# Designing a minibinder against a Bacillales spore coat protein

The target is a spore coat protein from Bacillales: MRLPASDLGLMAEHLAAHEGIINKWKRDYLVIQNPALKQLLYTSITIMRDHVRVMLALIDPQQHGPVHLAQIPINQEKFVYHNLTEQEKHIALEARSTSMSMASNNFTSALRMKDANTKHVHFKMADQQVKLQGLYNNIVLQTNSDYTPKATEKEQLKTLQHYLHILNE

The starting minibinder is: MTKEEKDAFLDKLFDLQVALLDLIQATGNEALFEPMIEELKKVAAAPESYSEEERKELVRRAEEMIKKYRN

Predicted structure:
């Protein structure tokens, strides 16, 4: 199957990004001791490898029929990330940022893509990165201060009342 | 070490660590495999601090351990 040239160009950019990130995360994996973080990073690499497999299949002109992402579980079996080294905390911070950027980039590309299978896959890739970003964010919250300033009830009520009329638009 | 040689070596160490951790999970015997994992980690942190001979011997020992216990 032949692709729109713009879809191919977007996937070439994503393939280059995946190559760099997989390489970096494999290096990070080598130095992680914490079992939960090590497993999360391995899951992240596995998902990224599946993205590469699917993008290469979409690019292959001999590919017949739709291509789908594998069903890779993204779950939080281990919720406690204590005793992380400074290096492990930095790895988690970088992985959160990377997952956020990839989610944004894949979602934006999916909106621009014209081939239906390519478009659908890139939305799903973005969704997986949102889930990974959430898991890395949990690690950051557990290892950093959990101070999050909150709005007052008065501020929330004022905003609510100001916009309540939209429900009647 | 060239960039390519270093990357290929670290990719091999990644595969070896994954295989050893899978063996820990399958056997329940962390004490058997953890010394090799620690050695792989130390070498991965500073691969250029070891000779080509030392790196090849590490890989050989890790592969032999994996082959022996993968049954």
């Amino acid at each position: 199957m032949r692709l729109p040239a713009s879809d191919l160009g977007l996937m070439a950019e994503h393939l280059a990004a995946h190559e760099g990130i997989i390489n970096k995360w494999k290096r990070d994996y080598l130095v992680i001791q914490n079992p939960a973080l090590k497993q999360l990073l391995y899951t992240s690499i596995t998902i990224m490898r599946d993205h590469v497999r699917v993008m290469l299949a979409l690019i292959d002109p001999q590919q017949h029929g739709p291509v789908h992402l594998a069903q890779i579980p993204i779950n939080q079996e281990k919720f406690v990330y204590h005793n992380l080294t400074e290096q492990e905390k930095h790895i988690a911070l970088e992985a959160r940022s990377t997952s956020m950027s990839m989610a944004s980039n894949n979602f934006t590309s999916a909106l621009r893509m014209k081939d239906a299978n390519t478009k659908h896959v890139h939305f799903k890739m973005a969704d997986q990165q949102v889930k990974l970003q959430g898991l890395y964010n949990n690690i950051v919250l557990q290892t950093n201060s959990d101070y999050t300033p909150k709005a007052t009830e008065k501020e929330q009520l004022k905003t609510l009342q100001h916009y309540l009329h939209i429900l009647n638009e | 070490m060239t960039k390519e040689e270093k990357d290929a070596f670290l990719d091999k160490l990644f595969d070896l660590q994954v295989a050893l951790l899978d063996l820990i999970q399958a056997t329940g015997n962390e004490a058997l495999f953890e010394p090799m994992i620690e050695e792989l980690k130390k070498v991965a942190a500073a691969p250029e601090s070891y000779s080509e001979e030392e790196r090849k011997e590490l890989v050989r020992r890790a592969e032999e351990m994996i082959k022996k216990y993968r049954n």

All structures and binding outcomes here are computed predictions, not laboratory measurements.

## The middle of the binder's first helix

What does F14D do, given that the binder's F14 rests against target K26, Y29, Y42 and I45? This candidate underperforms the starting design by a wide margin in silico. No reliable bound arrangement emerges, but a likely cost is placing a charge, which prefers water, against a largely nonpolar surface.

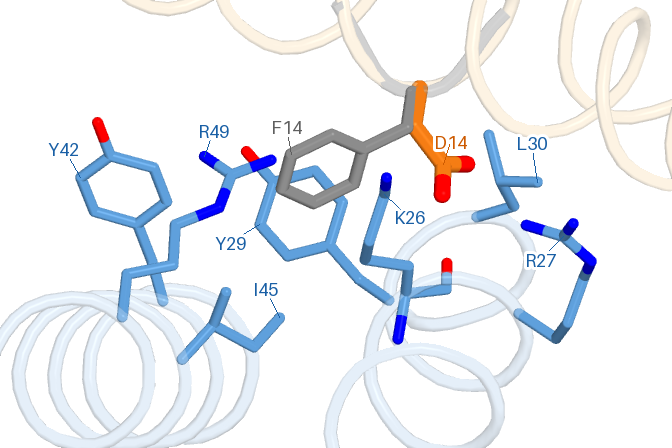
F14D laid onto the earlier design's pose near target K26, Y29, Y42 and I45, with the old side chain gray, the new one orange and target residues blue. In every panel, a dashed line is a polar contact in that particular model; some don't hold up in repeat predictions, and the text doesn't count them.

The binder's Q17 touches target L30 and hydrogen bonds to both the L30 backbone and target K38. How does Q17A fare? It is predicted to destabilize the complex, and the starting design remains the current lead. The binder's placement becomes uncertain, plausibly because alanine's side chain cannot supply those hydrogen bonds.

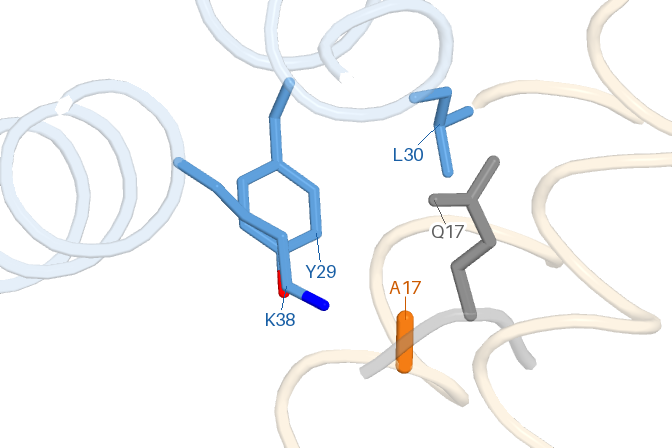
Q17A with target Y29, L30 and K38.

And if F14R puts a long, positive side chain where the ring meets target K26, Y29, Y42 and I45? The prediction is a large destabilization, again without a dependable bound structure. Since both charges fare badly, this spot probably calls for a nonpolar residue.

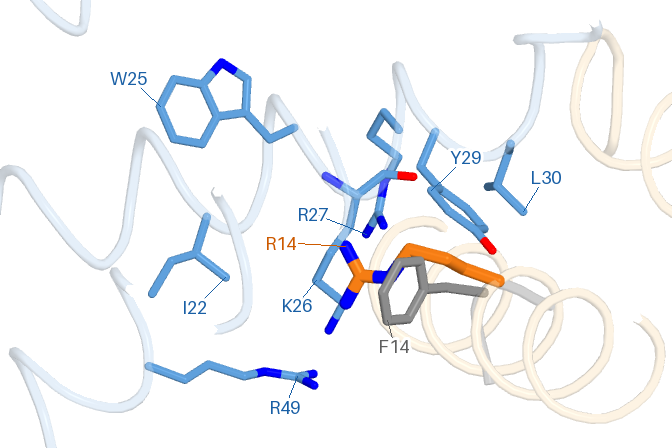
F14R overlaid on the earlier design's pose, near target K26, R27, Y29 and L30.

What about L21M, where the binder's leucine leans on target K38? It outperforms the starting design in silico and becomes the current lead. Methionine leans on the same lysine, so the contacts do not explain the gain, though an unbranched, flexible chain may fit there more easily.

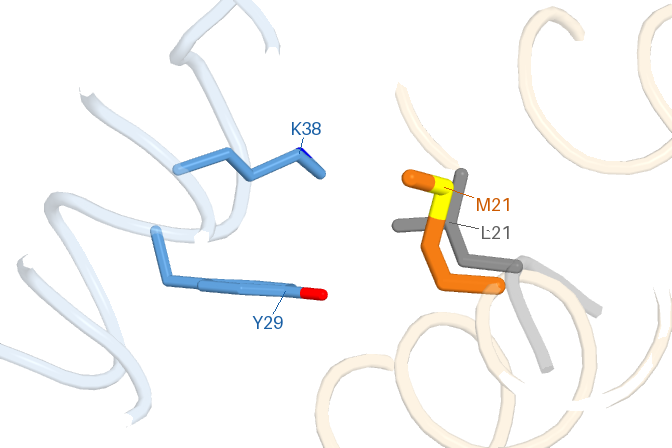
L21M beside target Y29 and K38.

## Along the first helix's contact face

The binder's D7 makes a salt bridge and a backbone hydrogen bond with target R27, while F14 covers target K26, Y29, Y42 and I45. What follows from D7E+F14A? The pair is predicted to stabilize the complex, and both substitutions join L21M in the current lead.

E7 keeps only the salt bridge, and A14 sits against target K26, R27 and L30. Binder L13 now reaches target L30, and binder D15 and V18 engage target K26 through a salt bridge and packing, respectively. Meanwhile, binder L10 leaves target L30, D11 loses its salt bridge to target K26, and Q17 its hydrogen bond to target K38. Such widespread change suggests that the helix has resettled, although this candidate alone cannot show which substitution is responsible.

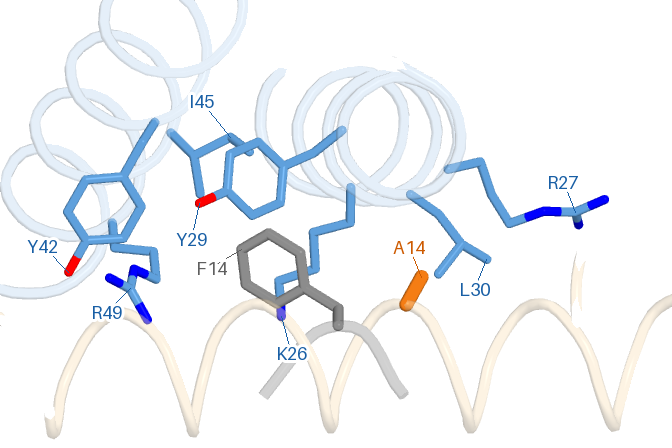
F14A among target K26, R27, Y29, L30, Y42 and I45.

With the binder's M21 now lying on target Y29 and Y42, what happens on going back with M21L? Predicted binding is essentially unchanged, and the current lead keeps methionine. Leucine meets the same tyrosines, while binder D22 gains a backbone hydrogen bond with target Y42 and binder V18 loses touch with target Y29. In these new surroundings, either hydrophobic side chain seems to serve.

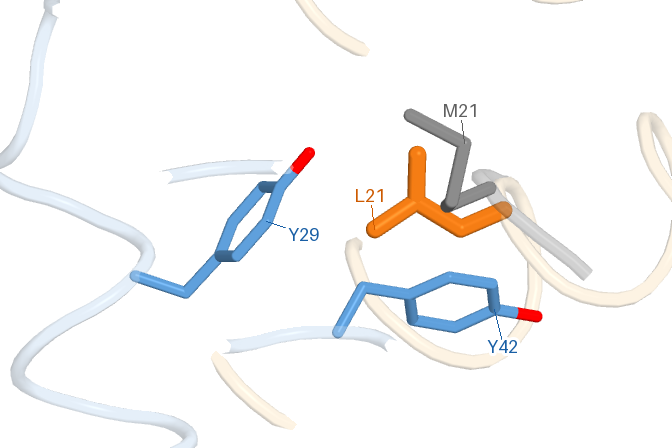
M21L next to target Y29 and Y42.

The binder's A14 nestles among target K26, R27 and L30. What does removing its methyl group with A14G do? The candidate underperforms in silico, so alanine stays. Glycine only grazes target K26 and L30, and a new hydrogen bond from binder D11 to target N23 does not make up the difference. The methyl probably provides useful packing, and glycine's flexibility may also weaken the helix.

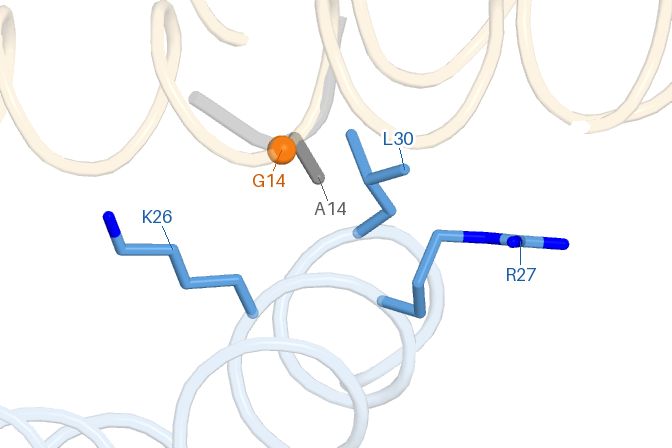
A14G with target K26, R27 and L30.

How does the complex respond to E7D, which shortens the binder's acid that pairs with target R27? The computed outcome is about the same, and E7 is retained. Aspartate forms the salt bridge too. Because this candidate undoes half of D7E+F14A at no evident cost, it points to F14A as the source of that pair's gain.

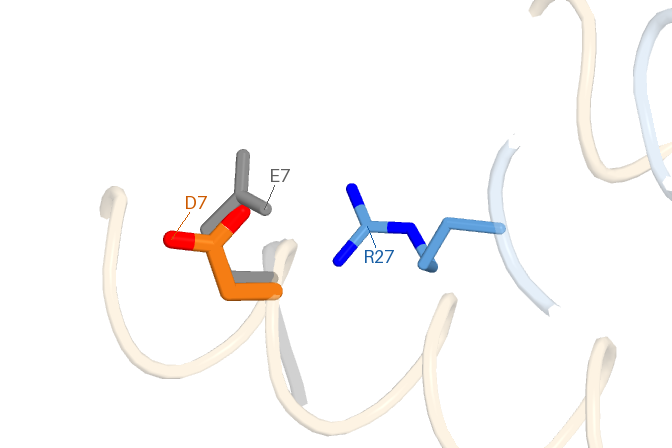
E7D opposite target R27.

In the current lead, Q17 lies against target Y29 and L30. What does Q17A do in this setting? It outperforms the current lead in silico and is carried forward. A17 keeps the contact with target Y29, and the binder's second helix gains contacts: E34 forms a salt bridge with target K38, while K41 touches target L30 and hydrogen bonds to the backbone of target I32.

The same substitution is unfavorable in the starting design, where glutamine makes hydrogen bonds to the target. Here those bonds are already gone, so trimming it probably costs little and lets the second helix approach. A substitution's value can depend on the rest of the design.

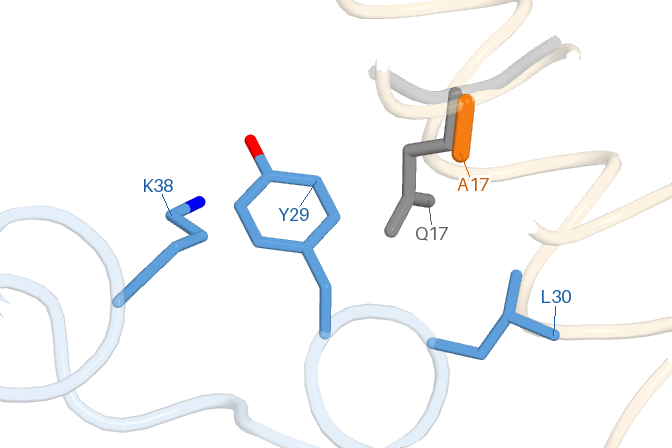
Q17A near target Y29, L30 and K38.

The binder's L10 runs alongside target R27. What if L10E offers that arginine an opposite charge? The substitution is predicted to destabilize the complex and is set aside. E10 both touches the arginine and forms a salt bridge with it, but binder E7 loses its own. The binder seems merely to trade one ion pair for another while giving up a hydrophobic side chain.

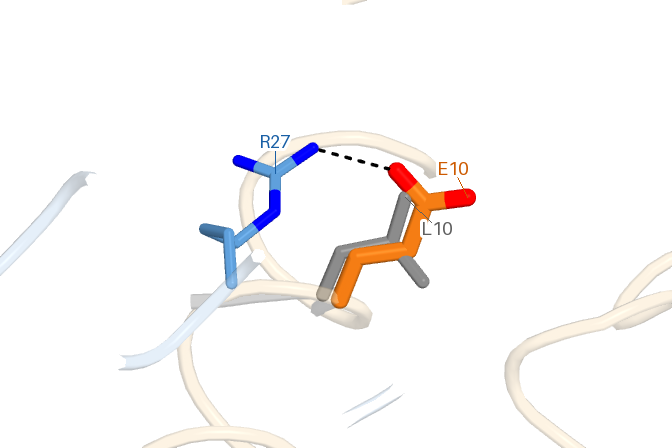
L10E beside target R27.

Suppose L10Y instead replaces the leucine on target R27 with an aromatic ring: what then? In silico, this candidate underperforms, and L10 stays. Tyrosine reaches target L30 as well as R27, so the contacts alone do not account for the loss. Taken with L10E, the result suggests a preference for a moderately sized, fully nonpolar residue.

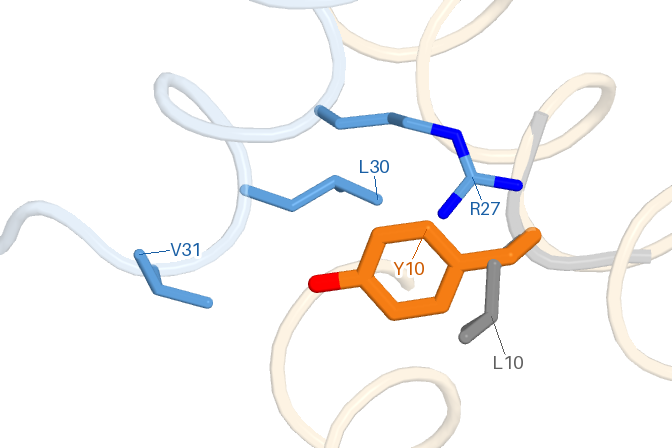
L10Y with target R27, L30 and V31.

## The second helix and the far end of the first

What comes of E34R, which reverses the charge of the binder's salt bridge partner for target K38? The complex is predicted to be less stable, so the current lead keeps E34. Arginine puts a positive charge near the lysine, most likely turning attraction into repulsion.

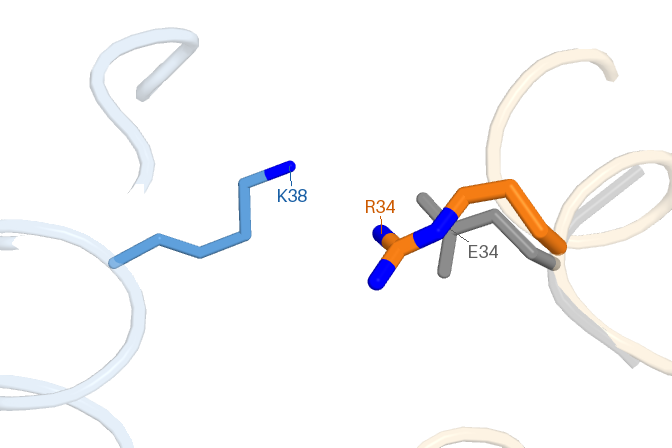
E34R facing target K38.

The binder's D22 rests on target Y42, hydrogen bonds to it and forms a salt bridge with target R49, while binder A44 touches target L30. How does D22F+A44Y compare? It underperforms heavily in silico, and neither substitution is kept.

F22 lies against target Y42 and R49 without the polar bonds, and Y44 spreads over target R27, L30 and V31. Binder E7 gains a backbone hydrogen bond with target R27, and target L30 exchanges its contact with binder L13 for one with A17. The lost polar bonds, crowding by the tyrosine, or both could be responsible, as neither substitution is tested alone.

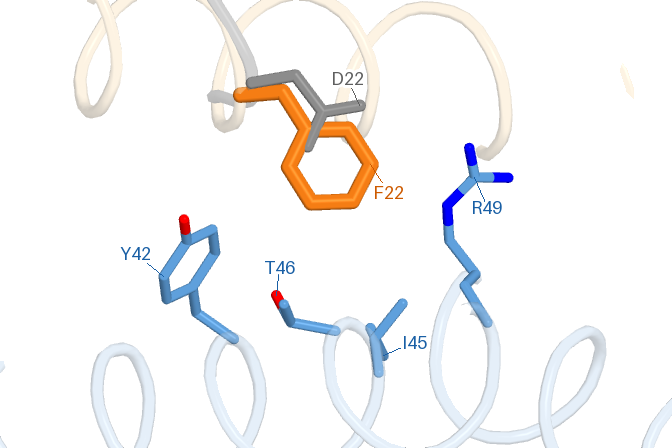
D22F among target Y42, I45, T46 and R49.

The binder's E38 only brushes target Q33 and K38. Does making it hydrophobic with E38L change anything? Very little, according to the prediction, and the current lead stands. Leucine finds no consistent partner on the target, which suggests that this position lies at the margin of the interface.

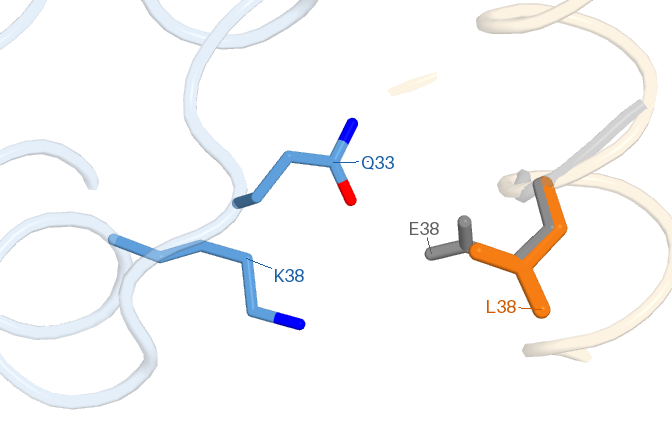
The binder's E38L with target Q33 and K38.

## Across from target R27

With A17 in place, what is the effect of E7D on the binder, whose E7 still pairs with target R27? The candidate comes out roughly level in silico, and E7 remains. The salt bridge survives, so charge again appears to matter more than side-chain length.

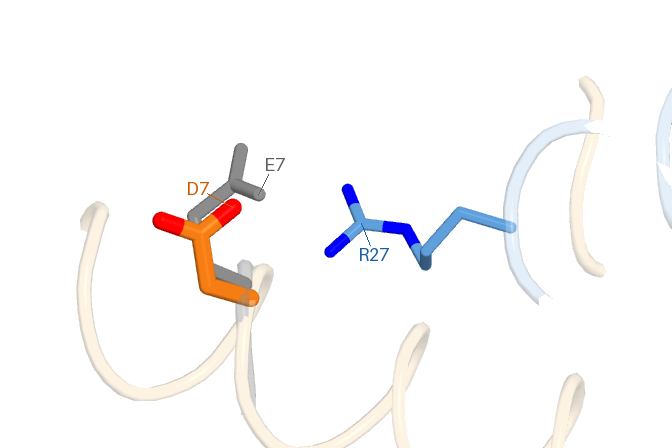
E7D alongside target R27.

What happens when A14W puts a large ring system where the binder's alanine meets target K26, R27 and L30? It is predicted to destabilize the complex severely, and alanine is kept. No trustworthy bound arrangement is found, probably because tryptophan is too bulky for the helix to lie close. That fits the other results at this position: alanine seems to offer packing that glycine lacks, without the bulk of a ring or the cost of a charge.

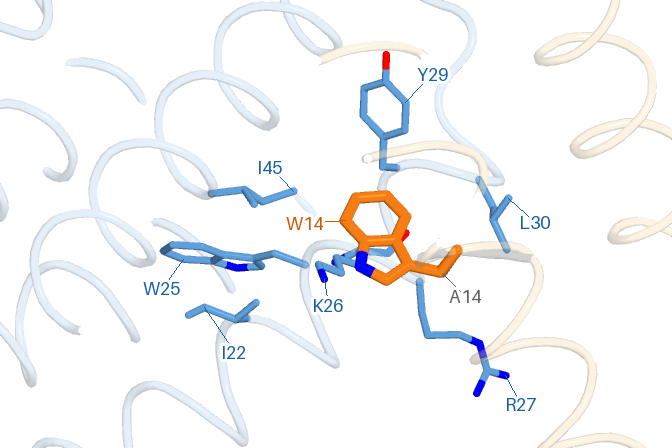
A14W overlaid on the earlier design's pose, near target W25, K26, R27, Y29 and L30.

## The interface as a whole

The best design overall carries D7E+F14A+Q17A+L21M. It far outperforms the starting design in silico, and its interface is predicted with confidence.

Its sequence is: MTKEEKEAFLDKLADLAVALMDLIQATGNEALFEPMIEELKKVAAAPESYSEEERKELVRRAEEMIKKYRN

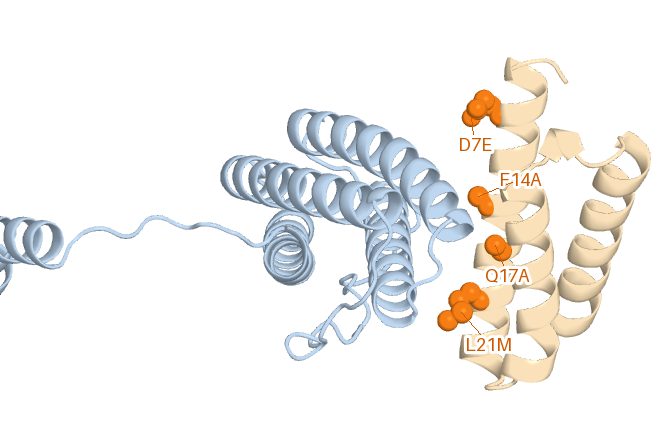
The whole final complex, with the target pale blue, the binder pale orange and the side chains that differ from the start as orange spheres.

What, then, does this target want from a binder? The predictions favor a helix with small side chains facing the target's stretch from K26 to L30. Alanine is the best residue tried at binder position 14, and it is also preferred at 17 once the glutamine there has no hydrogen bonds to the target to lose. Larger nonpolar residues surround them: binder L10 on target R27, L13 on target L30, V18 among target K26, Y29, Y42 and I45, and methionine or leucine at 21 on the same tyrosines.

Around this core, the favored design matches the target's positive charges with acids. Either acid at binder position 7 joins D11 at target R27, D15 pairs with target K26, D22 with target R49, and E34 with target K38. Binder D22 and Q25 also meet target Y42, while binder K41 and A44 rest on target L30, with K41 bonding to the target's loop backbone at I32. Several of these contacts are modelled but never tested individually.

The predictions argue against charge, glycine or a large ring at binder position 14, glutamate or tyrosine at 10, a positive charge at 34, and aromatic residues at 22 and 44 together. They favor a close nonpolar fit, bordered by acids that complement the target's lysines and arginines.